Engineer: What is the target?

Analyst: It is PTS Lac IIA from Bombilactobacillus mellifer, possibly one domain of the full protein. The binder is a 76-residue minibinder.

Engineer: Here are the sequences.

Target: MAAIPTHLEILMGLIITGCNAKGAAFEAIKAAKKQNFVQALQKLQESDQFLSQAQQTQSQMLTETVAKKQSTVTFLMIHAQDHLMNARTFRDLAGELVDVYQQLLDHSN

Starting binder: SEEEKEAEIDELLIEAYFLMARVADKVSRMIDNGDDVDEVRSLRDKLNAKFAAVKAAKKAGDIERLKELIEELKAL

Predicted structure:
Amino acid sequence: MAAIPTHLEILMGLIITGCNAKGAAFEAIKAAKKQNFVQALQKLQESDQFLSQAQQTQSQMLTETVAKKQSTVTFLMIHAQDHLMNARTFRDLAGELVDVYQQLLDHSN
Amino acid sequence: SEEEKEAEIDELLIEAYFLMARVADKVSRMIDNGDDVDEVRSLRDKLNAKFAAVKAAKKAGDIERLKELIEELKAL
């Protein structure tokens, strides 16, 4: 049986990576509001990088952890999935908002 | 014993990870509320730093450092 702290460390890493992805997307929105579209796009790319890293790790964890029955592992796995799903939706909507701000600037000239 | 030390480390890590999950939830709520982006980034940076410190303390088997980190996490 794999060490429980190692599984929890990986799951905590997923939670934190999701948090970072959502944070980067939030910064992208704020940059776009200030008409800094270079930074906005850079922050969306950072958000995508966090999400890509998390998805790769999440795939590995599902393969390795399915047999685990510990309530602590189950709680953090559900929490990690919640953070990742939330971050992905937020990043996609942030991208749409960046596009809207850009179109507003383009039409206001 | 080594088994007792490993069990204590495991218990401290579980507590630390749950506290970090609470901080991550707070960051997510701050973003949802549209809080100041610099305040959000500051708490994110602290969370990332605490995770790195907990991993280092785990690797070192440093029970006293884990206890310190837990108290610091409670203050976030």
């Amino acid at each position: 049986m794999a060490a429980i702290p190692t599984h929890l460390e990986i799951l905590m890493g997923l939670i934190i990576t999701g948090c970072n992805a959502k944070g980067a997307a939030f910064e992208a929105i704020k940059a776009a509001k200030k008409q800094n579209f270079v930074q906005a796009l850079q922050k969306l790319q950072e958000s995508d990088q966090f999400l890509s890293q998390a998805q790769q790790t999440q795939s590995q964890m599902l393969t390795e952890t399915v047999a685990k029955k510990q309530s602590t592992v189950t709680f953090l796995m559900i929490h990690a999935q919640d953070h990742l799903m939330n971050a992905r939706t937020f990043r996609d909507l942030a991208g749409e908002l960046v596009d809207v701000y850009q179109q507003l600037l383009d039409h206001s000239n | 014993s080594e088994e007792e030390k490993e069990a204590e480390i495991d218990e401290l890590l579980i507590e630390a990870y749950f506290l970090m999950a609470r901080v991550a939830d707070k960051v997510s709520r701050m973003i949802d509320n549209g809080d100041d982006v610099d305040e959000v980034r500051s708490l994110r940076d602290k969370l990332n730093a605490k995770f790195a410190a907990v991993k280092a303390a785990k690797k070192a088997g440093d029970i006293e450092r884990l206890k310190e980190l837990i108290e610091e996490l409670k203050a976030l």

What does the site look like?

Analyst: It is helical. One stretch of the target runs from P5 to K30, mixing nonpolar residues such as M12, I16 and F26 with the charged E9, K22 and E27. Another contributes T72, F75, H79, H83 and F90. The binder meets them with its first two helices. All structures and binding effects here are predicted by computation, not measured in a laboratory.

Engineer: With the starting binder as the working design, what does F18L do?

Analyst: It is predicted to destabilize the complex greatly. The binder's F18, in helix 1, rests against the target's T72 and F75. Leucine keeps the nonpolar character but lacks the flat ring, which may matter beside F75. The mutant has no reliable modelled pose, so that is only an inference.

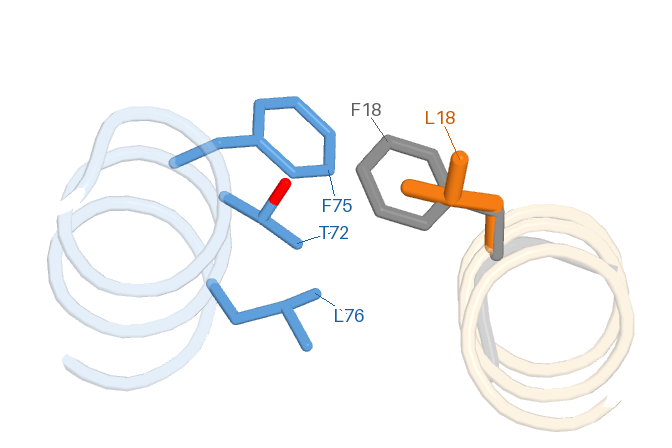
F18L near the target's T72, F75 and L76, with the old side chain gray, the new one orange and target residues blue. Only one of the repeated predictions is pictured each time, with dashes for its possible hydrogen bonds; the description keeps to bonds found in a majority of the models.

Engineer: What about F18L/F51Y?

Analyst: This pair is also predicted to destabilize the complex greatly. The binder's F51, in helix 2, covers the target's E9, M12, G13 and I16, and tyrosine adds a hydroxyl to that ring. Again the placement is uncertain. Since F18L does so poorly alone, F51Y cannot be judged here.

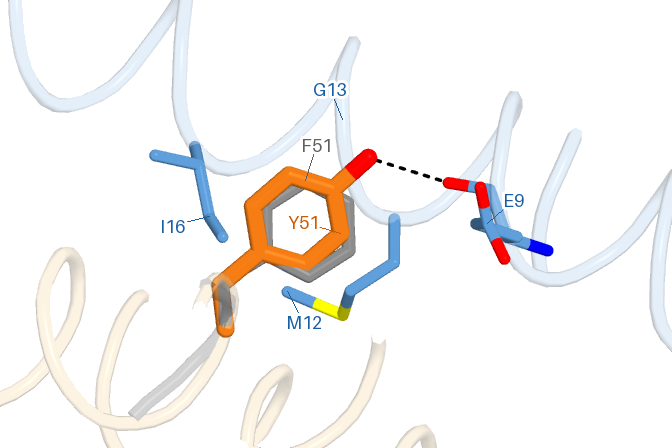
F51Y beside the target's E9, M12, G13 and I16.

Engineer: And S28V, in helix 1?

Analyst: That swap is predicted to destabilize the complex. Serine hydrogen-bonds to the target's K22, including through the backbone, while valine only leans against it. The binder's Y17 gains a hydrogen bond to the target's E9, but apparently that does not make up for the lost polar pairing.

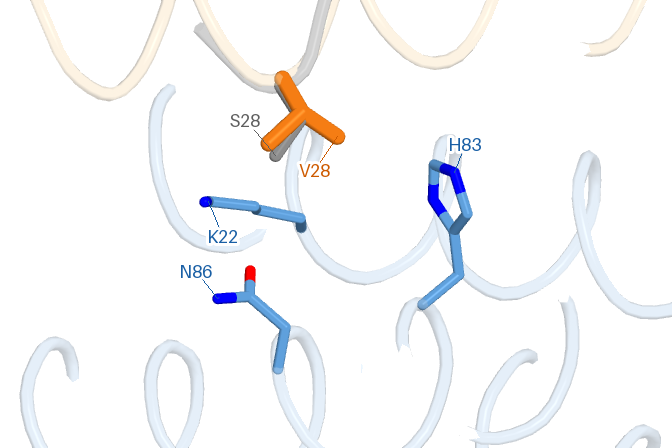
S28V with the target's K22, H83 and N86.

Engineer: How does I31W/L47N fare?

Analyst: A large destabilization is predicted. The binder's I31 sits against the target's K22, F26 and F90, and its L47 against the target's I16. Tryptophan might crowd the first patch, and asparagine brings a polar group to the second. With no dependable pose and both swaps together, the cause stays open.

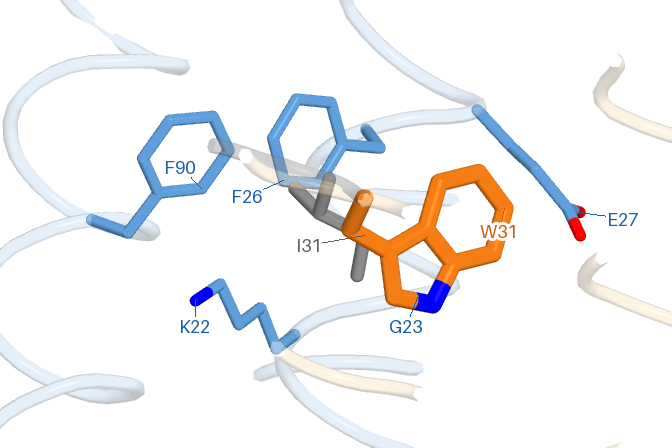
I31W among the target's K22, G23, F26, E27 and F90.

Engineer: What happens with R41M, in helix 2?

Analyst: It is predicted to stabilize the complex greatly, and it becomes the working design. Arginine forms a salt bridge with the target's E27 but lies near the target's K43, another positive charge. Methionine lies against G23 and E27 instead. The binder's R44 also gives up its bridge to E27 and reaches the target's C19 and the backbone of N20. Closer packing and less repulsion may outweigh the lost bridges.

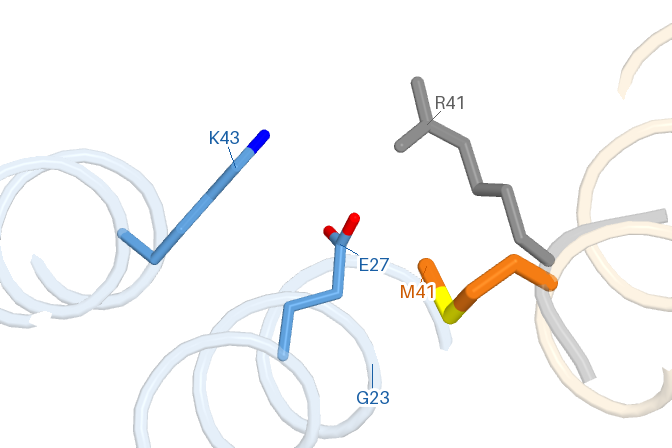
R41M near the target's G23, E27 and K43.

Engineer: On that background, what does A24Y do?

Analyst: The mutant is predicted to destabilize the complex. The binder's A24, in helix 1, only grazes the target's I15, C19 and H83. Tyrosine presses against M12, I15, I16 and C19, but the binder's I14 loses the target's T72, and its R44 loses C19. The larger side chain may be displacing its neighbors.

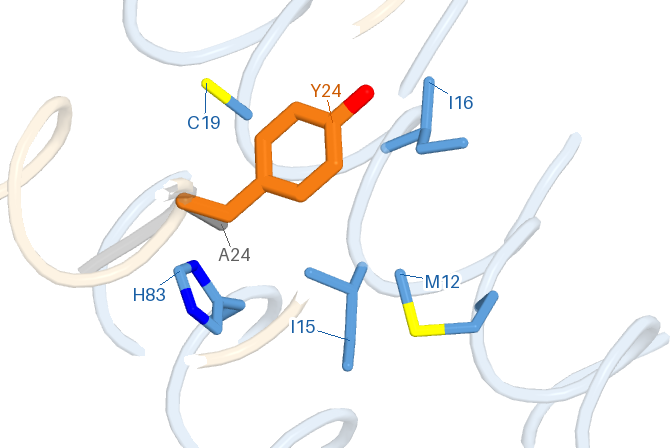
A24Y with the target's M12, I15, I16, C19 and H83.

Engineer: And Y17M?

Analyst: It is predicted to destabilize the complex severely. In helix 1, both tyrosine and methionine touch the target's L8, E9 and M12, so the contacts do not explain the result. A broad, rigid ring may cover this surface better than a flexible chain.

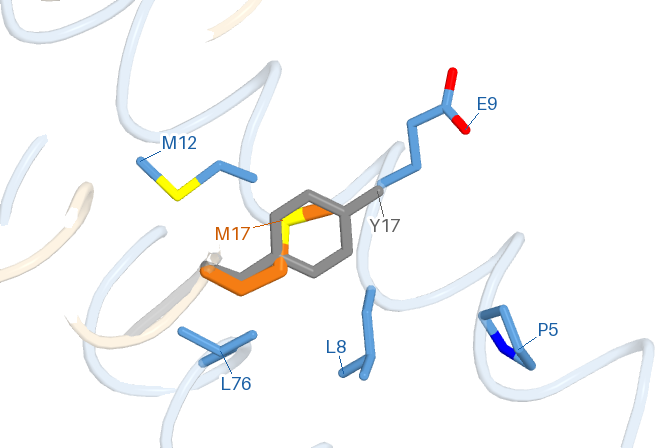
Y17M beside the target's P5, L8, E9, M12 and L76.

Engineer: What about F18H?

Analyst: This swap is predicted to stabilize the complex and joins R41M in the working design. Histidine keeps the contact with the target's F75 and lets go of T72. The binder's Y17 now reaches the target's L76, and its A21 reaches H79. Unlike leucine, histidine retains a flat ring, and being smaller than phenylalanine it may let helix 1 settle closer.

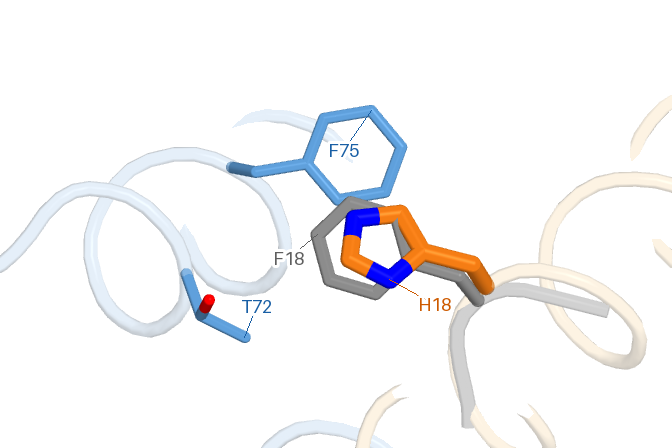
F18H next to the target's T72 and F75.

Engineer: How does A24L/S28N compare?

Analyst: Together they are predicted to destabilize the complex. Leucine meets the target's I15, I16 and C19, while asparagine loses serine's hydrogen bonding to K22. The binder's I14, Y17 and H18 also lose the target's T72, L76 and F75, respectively. This echoes the earlier swaps at both positions, but their shares cannot be separated.

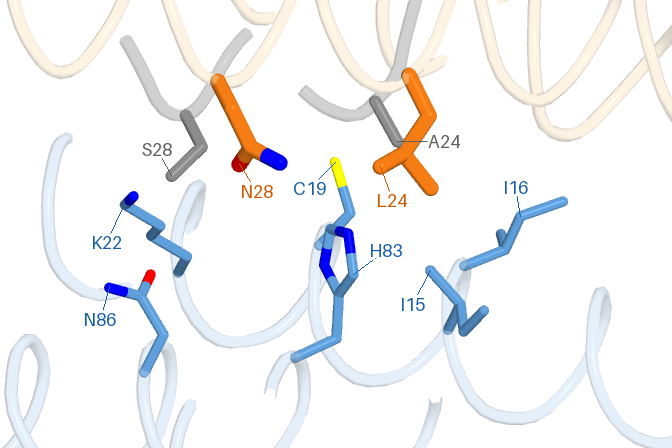
A24L/S28N with the target's I15, I16, C19, K22, H83 and N86.

Engineer: What does G34I/K58Y do?

Analyst: It is predicted to leave stability about the same, so it is not kept. Binder position 34, in a loop, only brushes the target's F26 and K30 with either residue. At 58, in helix 2, a salt bridge to the target's E9 gives way to packing on P5, which the binder's L13 also reaches. That may be an even trade.

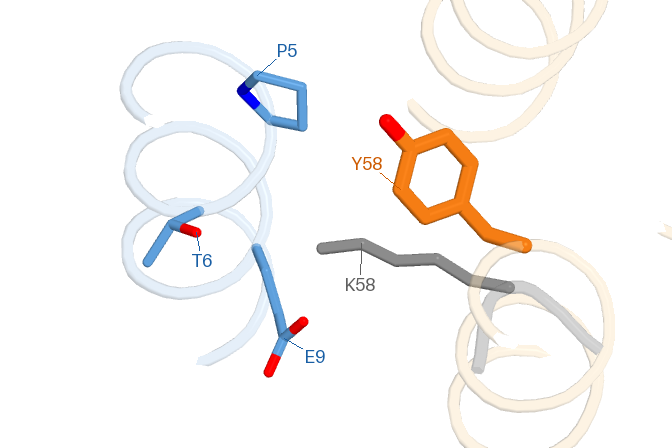
K58Y near the target's P5, T6 and E9.

Engineer: And A21L/V27I, both in helix 1?

Analyst: The pair is predicted to stabilize the complex, and both swaps enter the working design. Leucine keeps alanine's contacts with the target's F75 and H79 and extends to I15. Isoleucine rests on C19, as valine does. The binder's D25 loses its hydrogen bond to H79. Fuller nonpolar packing is a plausible reason for the gain, though neither swap can take the credit alone.

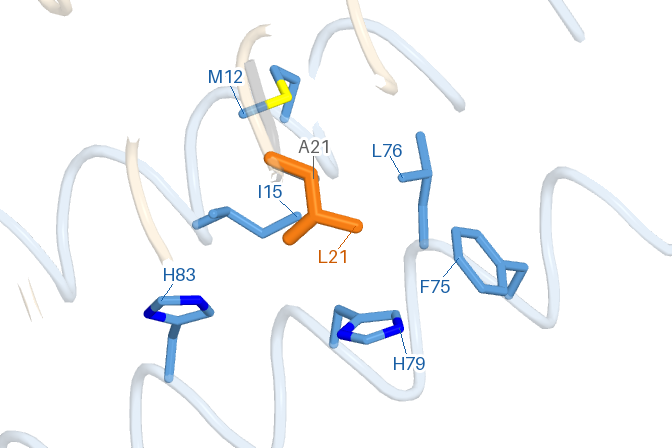
A21L among the target's M12, I15, F75, L76, H79 and H83.

Engineer: What about V40I, in helix 2?

Analyst: Predicted stability hardly moves, and valine stays. Both residues touch the target's F26, so the extra carbon finds no new partner. The binder's V37 loses the target's E27 and its R44 loses C19, with no evident cost.

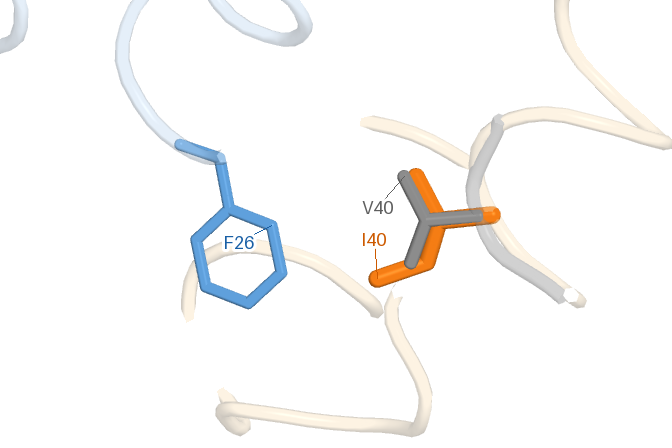
V40I against the target's F26.

Engineer: And I31M?

Analyst: It is predicted to be neutral for the complex, so isoleucine remains. Methionine keeps the target's K22 and F26 and exchanges F90 for G23. The binder's G34 gains a backbone hydrogen bond to the target's K30, while its V37 and R44 shed some contacts. Either medium-sized nonpolar residue seems to fit.

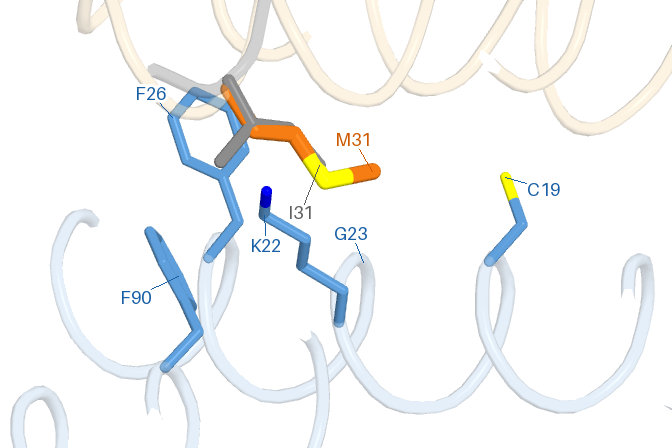
I31M with the target's C19, K22, G23, F26 and F90.

Engineer: What happens with D10E/M41R?

Analyst: No clear change in stability is predicted, and the working design stays. Glutamate, in helix 1, merely skims the target's I4 and P5. The binder's R41 and R44 regain their salt bridges to the target's E27, and R41 is again near K43. Given the earlier gain from R41M, the contacts do not explain this tie. D10E may compensate, or methionine may matter less after the intervening swaps.

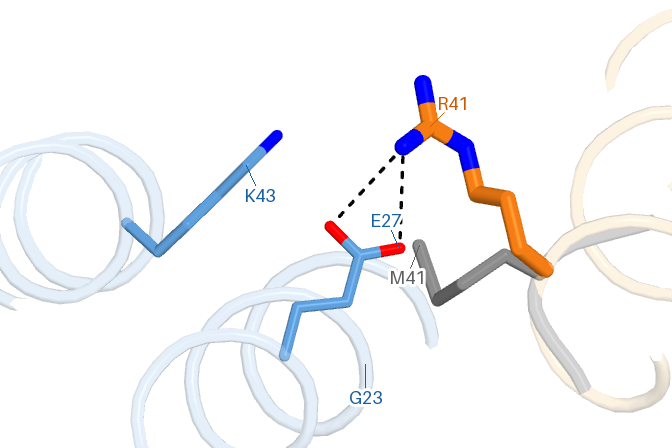
M41R beside the target's G23, E27 and K43.

Engineer: How about K55Q, in helix 2?

Analyst: The complex is predicted to be about as stable as before, so lysine stays. It lies against the target's E9, and glutamine keeps that contact while adding a hydrogen bond. A positive charge does not seem necessary here.

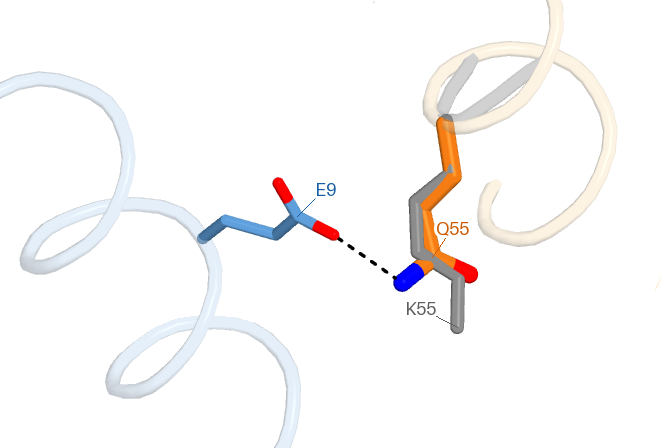
K55Q next to the target's E9.

Engineer: And D10V?

Analyst: This too is predicted to make little difference and is not adopted. Both side chains are barely within reach of the target's P5, which the binder's K58 now touches. Position 10 appears too peripheral for its charge to count much.

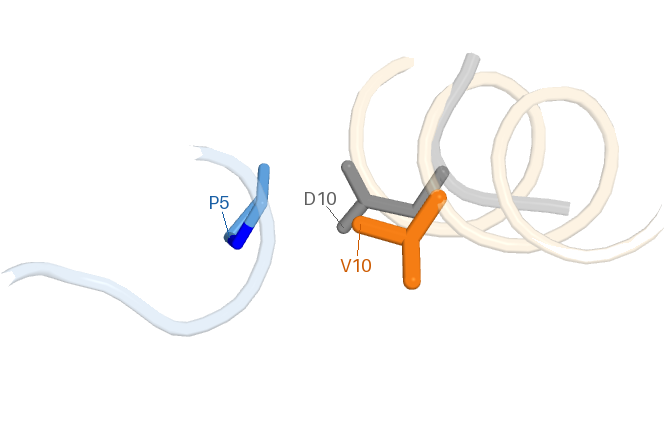
D10V near the target's P5.

Engineer: What does D32Y/F51Y do?

Analyst: It is predicted to destabilize the complex greatly. At binder position 32, a salt bridge to the target's K22 becomes a hydrogen bond, with packing on K22 and F90. Y51 keeps the target's M12, G13 and I16, but hydrogen-bonds to the backbone of E9 instead of packing on it. The binder's H18 and L21 both lose the target's F75, suggesting that helix 1 shifts. Either swap could be responsible.

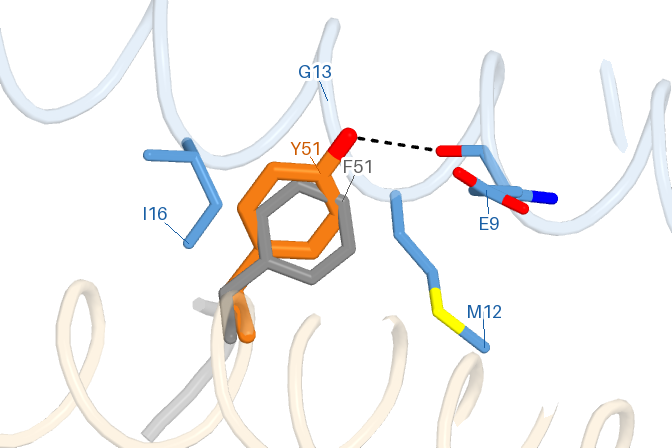
F51Y with the target's E9, M12, G13 and I16.

Engineer: And K55L?

Analyst: The swap is predicted to destabilize the complex. Leucine still touches the target's E9, but the binder's F51 no longer does. Since lysine and glutamine perform alike, a long side chain with a polar tip probably suits this acidic neighbor better.

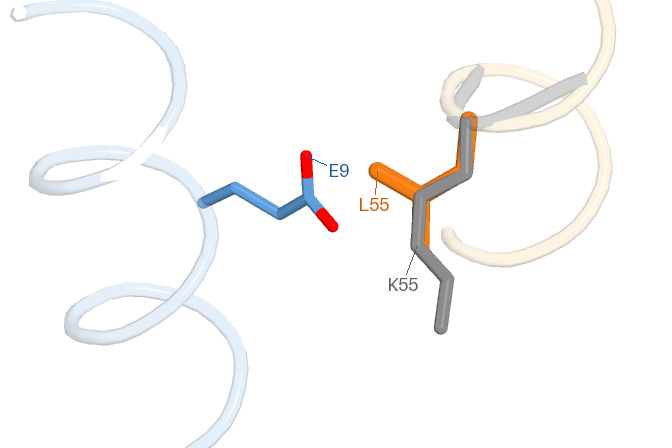
K55L beside the target's E9.

Engineer: Which design is best overall?

Analyst: The one carrying F18H/A21L/V27I/R41M. It is predicted to form a much more stable complex than the starting binder, with a confidently modelled interface.

Its sequence is: SEEEKEAEIDELLIEAYHLMLRVADKISRMIDNGDDVDEVMSLRDKLNAKFAAVKAAKKAGDIERLKELIEELKAL

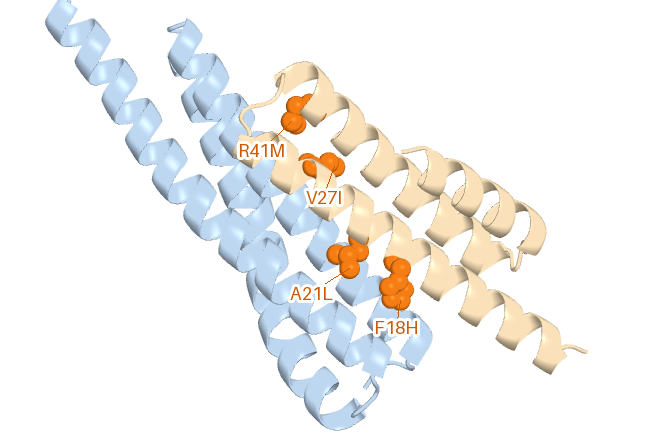
The whole final complex, with the target pale blue, the binder pale orange and the side chains that differ from the start as orange spheres.

Engineer: So what does this target want from a binder?

Analyst: In helix 1, the predictions favor rings at binder positions 17 and 18: tyrosine over the target's L8, E9 and M12, and histidine against F75. They favor leucine at 21 together with isoleucine at 27, a small residue at 24, serine at 28 to hydrogen-bond with the target's K22, and a medium nonpolar side chain at 31. The binder's D32 pairs with K22 as well, though its value is not isolated.

In helix 2, the best model has nonpolar V37 and V40 on the target's F26, and L47 and F51 on I16, with the binder's R44 and N48 hydrogen-bonding to the target's N20. Methionine is favored at 41, although its advantage may depend on context, and lysine or glutamine at 55. Positions 10, 34 and 58 look tolerant of the swaps tried.

The predictions argue against losing the ring at 17 or 18, adding bulk at 24, giving up the hydrogen bonding at 28 or placing leucine at 55. I31W/L47N and D32Y/F51Y are disfavored as pairs. Extra contact at one position seems to help only when the rest of the interface stays seated.